User: The target is a DUF4065 domain-containing protein from Methanobrevibacter: MSFKLSAKDFVLLLLNSDNQKPIKGNLFIQKEMFLIVEEVWPELKEELQFKAYDYGPYSHVLVNILKELCKDFLVNFEDSEGNIYSITKQGQMYLEDIEFPEGIEKKVNNLKVGSNKLGYKGLLRYVYFSYPEFTINSKIKDEVLGE
The starting design is a 70-residue minibinder: MKYTKKELKKILRIVFSSLFALINPGGAASGDDDDEEYREEIIEKMRKRLKKRYGDDELVDEVVDEFLSQ

In silico complex, binder last:
């Protein structure tokens, strides 16, 4: 049994979670993967190299991982109504060969369900106040506190 | 960055209500011991982060205890 898991493994797990509901938006999937790193599987931190940006943590490595998964037909990308990511049948089959430690699949599923419940603005607000070191621009402060 | 006590309490409520949604979106009824241990660990990690960042330990504890009593 091996628990040497990659960011690709967790992207596929995230997309497969919550009945494979597609993830809409590059910034949304960036925040979800950031929270997986901070709250589920910290070993991804070295691989993903999240850095502070205007609207929170961002990983250019994750951008490349998503492109590779699309190139390998494990992830589908649709940009006609935003940047929509979904898992393919091949991605599901790849994921079936991966063994996650007990509880990890449930934690990622909970995070996806919770993120969708919060929405983009709620998720950005949570990250801004919980992980302010990953935000270099405070212009969202008024949106979050001024209401 | 400076916040009034009222603003800080609002910030802390935002953080912990969001955290609880992310780690237990279905509510308290479904956890086993491993789930509960994980949730306690994450809550404690966030409690420590917020104390270090905002510096009002008693207010952080007050807000966390408020959510845990629900």
Where does it sit?

Reply: On a mostly helical surface. Binder helix 1 lies against target L118, Y126 and F129, while helix 2 reaches target E38, E39, K106, K107 and the stretch from S130 to E133. All structures and binding effects here are computed, not measured.

User: What do I11->F and I23->V do to the binder?

Reply: Computed binding goes down sharply. In helix 1, I11 rests on target F129 and the I23 backbone hydrogen-bonds to target N110. Phenylalanine may crowd F129, but the variant has no reliable pose to confirm that.

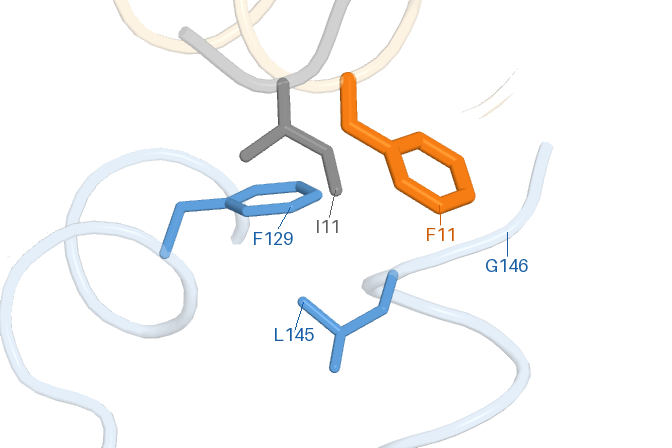
I11->F near target F129 and L145, with the old side chain gray, the new one orange and target residues blue. Throughout, dashed lines are the polar contacts of just the one model drawn; the text goes by what most predictions agree on, which may be fewer bonds.

User: What about L19->M with L50->R?

Reply: The variant ranks far lower than the start and cannot be placed confidently. L19 in helix 1 contacts target Y126, while L50 in helix 2 grazes target F129. A more flexible side chain or an added charge may unsettle this aromatic patch.

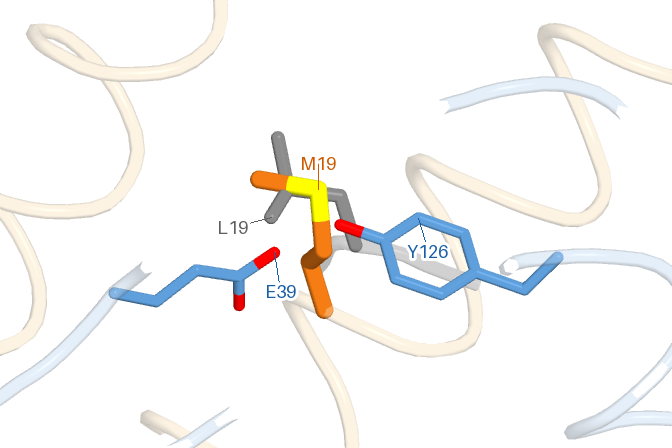
L19->M laid onto the earlier pose, beside target E39 and Y126.

User: And Y38->W with K45->S, in helix 2?

Reply: Predicted affinity is lower. W38 still leans on target K107 but loses tyrosine's hydrogen bond to the target E39 backbone. The short serine also drops lysine's bond to the target E38 backbone, so this edge is probably held more loosely.

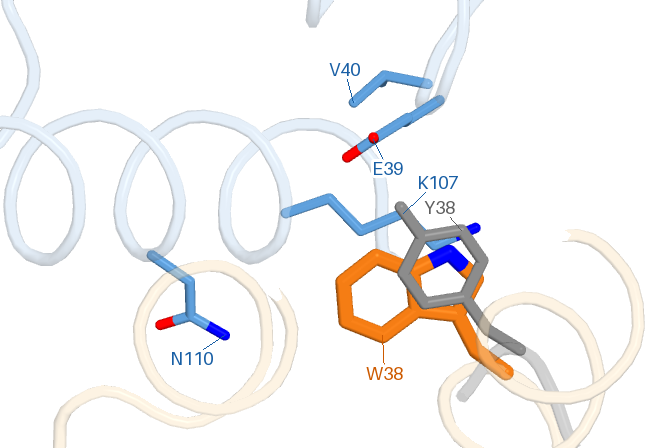
Y38->W with target E39, K107 and N110.

User: How does A21->Y with R49->K fare?

Reply: It is disfavored by the calculation. In helix 1, A21 only brushes the target, whereas Y21 reaches its K117 and L118. In helix 2, K49 keeps arginine's contacts with target S130 and Y131 but loses the salt bridge to E133. That and other losses along helix 2 may outweigh the new packing.

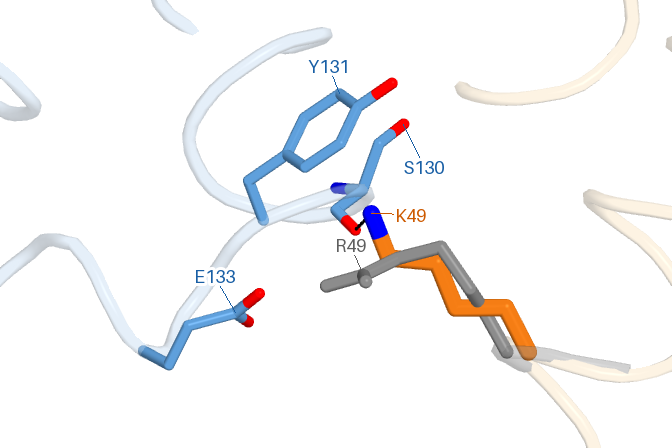
R49->K with target S130, Y131 and E133.

User: What happens with P25->Q and R49->W?

Reply: They are predicted to weaken binding greatly, and no dependable pose emerges. The loop proline sits against target N110 and V113, and glutamine may loosen that turn. Tryptophan lacks the charge with which R49 pairs with target E133.

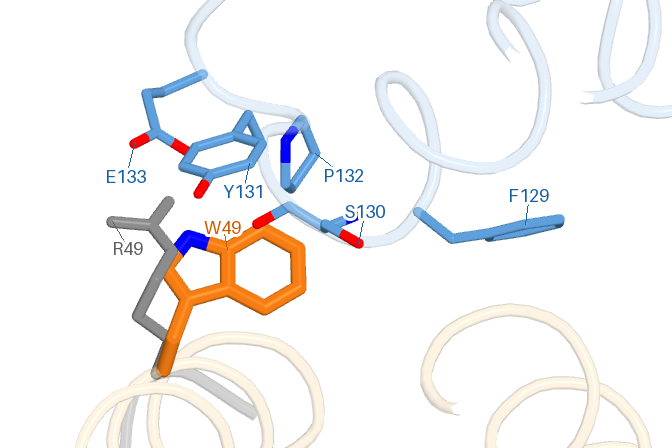
R49->W laid onto the earlier pose, near target Y131, P132 and E133.

User: And I11->V with L22->F?

Reply: Predicted affinity is much lower. L22 in helix 1 nestles among target L111, G114, S115, L118 and Y126, where a ring may not fit, and valine offers target F129 less surface. Without a trustworthy pose, both explanations are tentative.

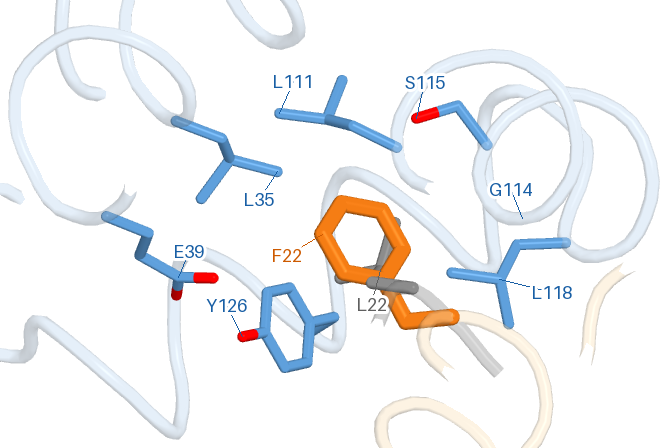
L22->F among target L111, G114, S115, L118 and Y126.

User: What about V15->N with R49->F?

Reply: The calculation strongly disfavors them and leaves the binder's position uncertain. Asparagine puts a polar group where V15, in helix 1, meets the rings of target Y126 and F129. Phenylalanine cannot keep the salt bridge to target E133. Either could be costly.

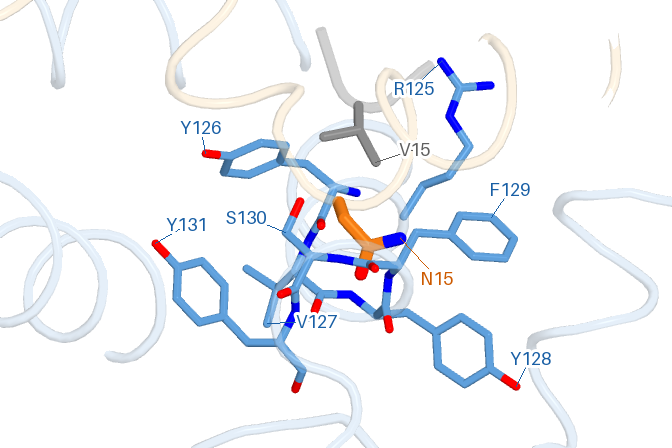
V15->N laid onto the earlier pose, near target Y126, F129 and S130.

User: How about D35->W with M46->F, in helix 2?

Reply: Computed binding drops steeply, with no convincing pose. Tryptophan removes the charge that pairs D35 with target K106. Flexible M46 fits against target Y126, S130 and Y131, where a rigid ring may struggle.

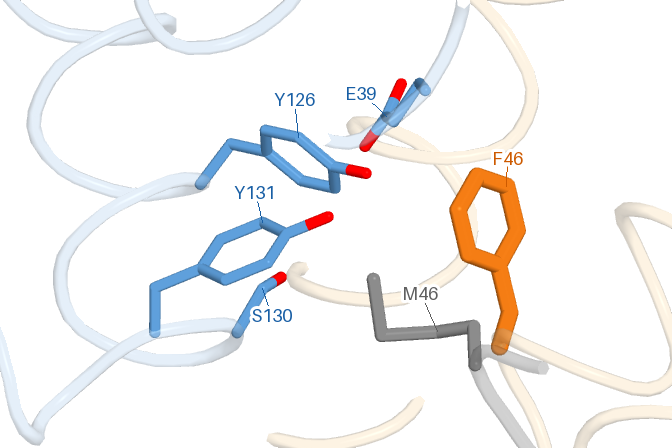
M46->F laid onto the earlier pose, among target E39, Y126, S130 and Y131.

User: What if I11->V comes with D34->Q?

Reply: That ranks far lower. V11 still touches target F129, and Q34 in helix 2 removes a negative charge near target E102, which looks helpful. Contacts with target E38, E39 and K141 disappear elsewhere, but the local changes do not explain so large a drop.

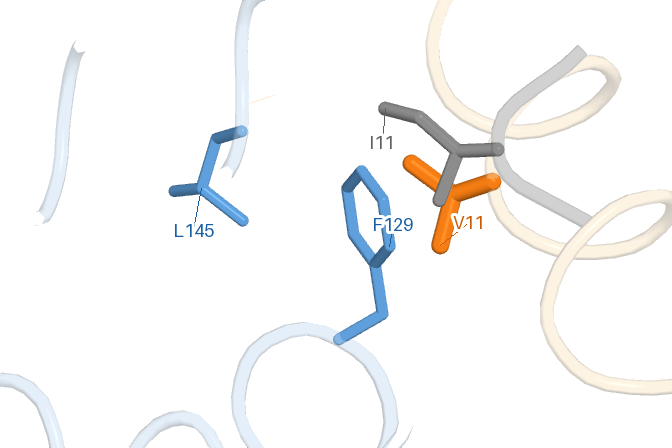
I11->V with target F129 and L145.

User: And V15->I with I42->L?

Reply: Predicted affinity is far lower. I15 keeps valine's contacts with target Y126 and F129, and L42 in helix 2 still meets target E39, so the contacts leave this unexplained. The start remains the working design.

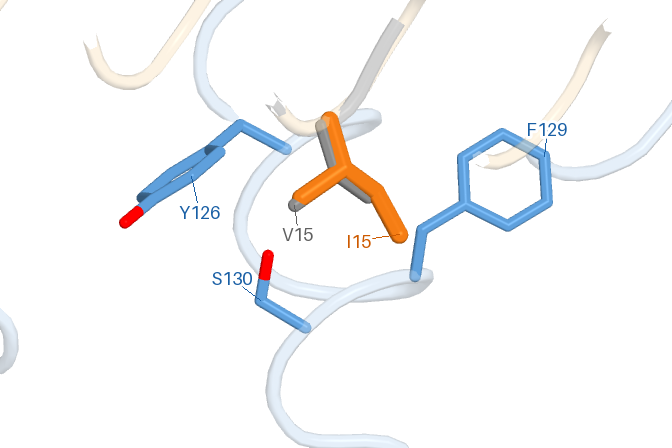
V15->I with target Y126, F129 and S130.

User: What do A21->V and Y38->W do?

Reply: Computed binding goes up, and both mutations enter the working design. Where A21 only skimmed target N110 and G114, V21 settles against G114, K117 and L118, plausibly filling spare room. W38 keeps target K107 without the bond to E39, and binder L22 loses its contacts with target L111. Valine is an appealing explanation, but neither mutation appears alone.

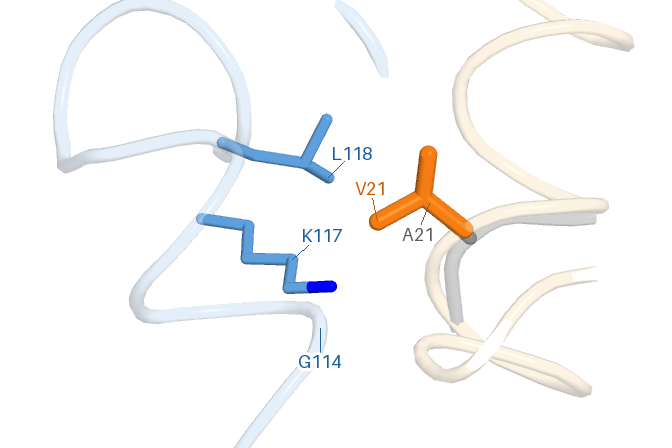
A21->V with target G114, K117 and L118.

User: From there, what about K45->Y and M46->H?

Reply: The variant ranks lower than the working design, in which K45 has no lasting contact. Y45 hydrogen-bonds to target E38 and touches Y131. H46 bonds to target E39 and Y126 but gives up methionine's contact with S130, and a salt bridge from binder D32 to target K106 is lost. The new bonds may not repay the cost of burying polar groups.

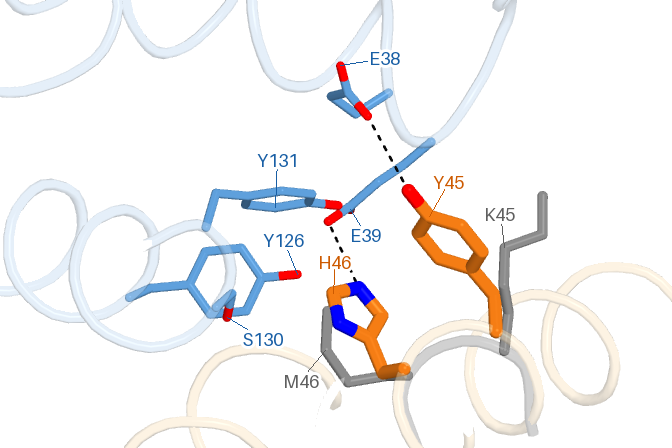
M46->H and K45->Y with target E38, E39, Y126 and Y131.

User: And M46->H with L19->A?

Reply: This pair is predicted to weaken binding greatly. H46 retains methionine's neighbors and adds a hydrogen bond to target Y126. A19 still touches that ring, but binder V15 no longer does. Thinner nonpolar cover over Y126 may be the cost.

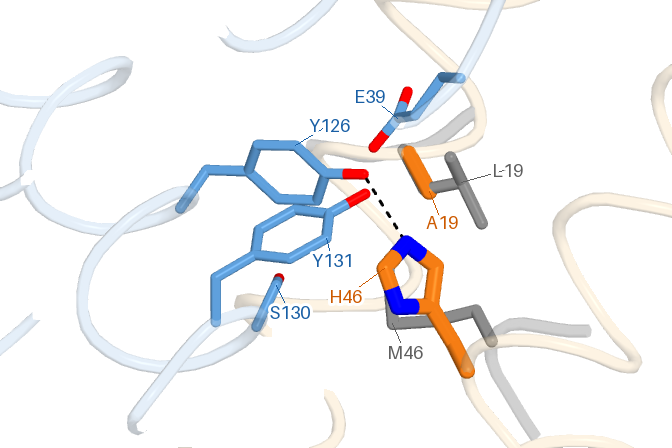
M46->H and L19->A with target E39, Y126, S130 and Y131.

User: How do D35->E and K45->Y fare?

Reply: Computed binding goes down a long way. The binder shifts, neither new side chain holds a steady contact, and binder positions 32 and 35 lose their salt bridges to target K106. W38 also leaves target K107. New contacts from binder K10 and R49 apparently do not compensate.

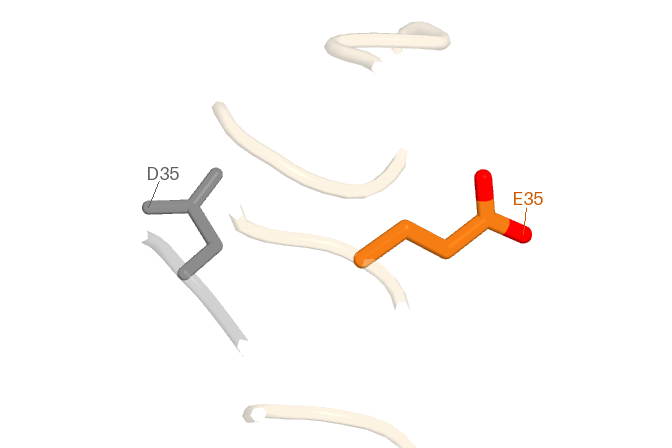
D35->E with the old binder laid onto the new pose and no target residue close enough to draw.

User: What about D35->E with R53->Y?

Reply: Predicted affinity is higher, and both mutations join the working design. Here E35 keeps aspartate's salt bridge to target K106. In helix 2, R53 only grazed target P132, whereas Y53 lies against P132 and E133 and hydrogen-bonds to E133. A ring suits proline's nonpolar surface and may explain the gain, though its effect is not isolated.

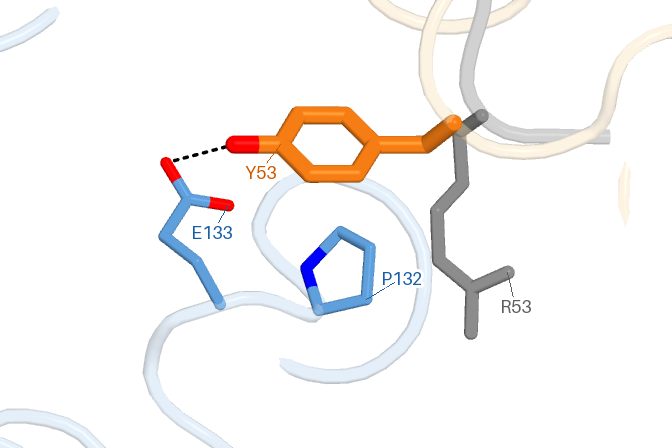
R53->Y with target P132 and E133.

User: And S18->A with L19->A, in helix 1?

Reply: They are strongly disfavored by the calculation. Both positions still touch target Y126, and A18 keeps target L118, but binder V15 loses target S130 and binder E35 stops packing against target K106. Both variants with L19->A fall far, suggesting that leucine's bulk matters.

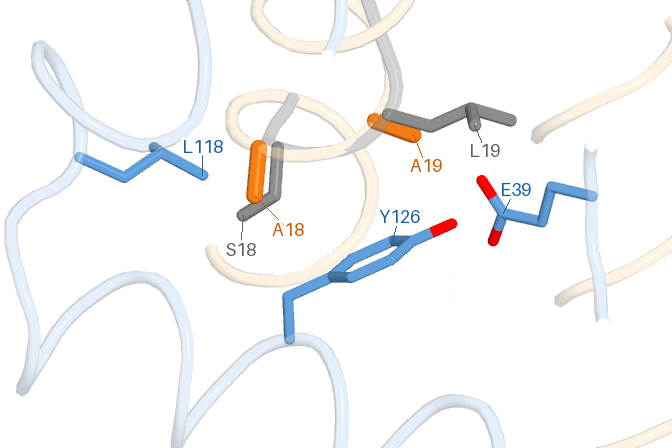
S18->A and L19->A with target E39, L118 and Y126.

User: Which design ranks highest overall?

Reply: The one carrying A21->V, D35->E, Y38->W and R53->Y, which has higher predicted affinity than the start and a confidently modelled interface: MKYTKKELKKILRIVFSSLFVLINPGGAASGDDDEEEWREEIIEKMRKRLKKYYGDDELVDEVVDEFLSQ

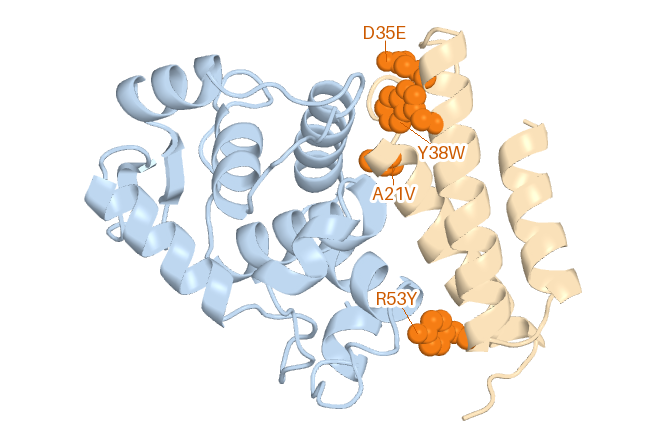
The final complex, with the target pale blue, the binder pale orange and side chains that differ from the start as orange spheres.

User: What does this target want from a binder?

Reply: The predictions favor a mostly aliphatic helix 1 face over target L118, Y126 and F129: binder I11, I14, V15, L19, V21 and L22, with small S18 among them and P25 in the following loop. On helix 2, they favor an acid at 35 for target K106, an aromatic at 38 against K107, methionine at 46 by Y126 and Y131, arginine at 49 for E133, and tyrosine at 53 against P132.

They disfavor variants that shrink binder position 11 or 19, put polar groups at 15 or 46, place phenylalanine at 22 or 46, or replace R49. Because the mutations come in pairs, these preferences are inferences. Even conservative swaps can lower computed binding sharply, and extra hydrogen bonds do not necessarily raise it.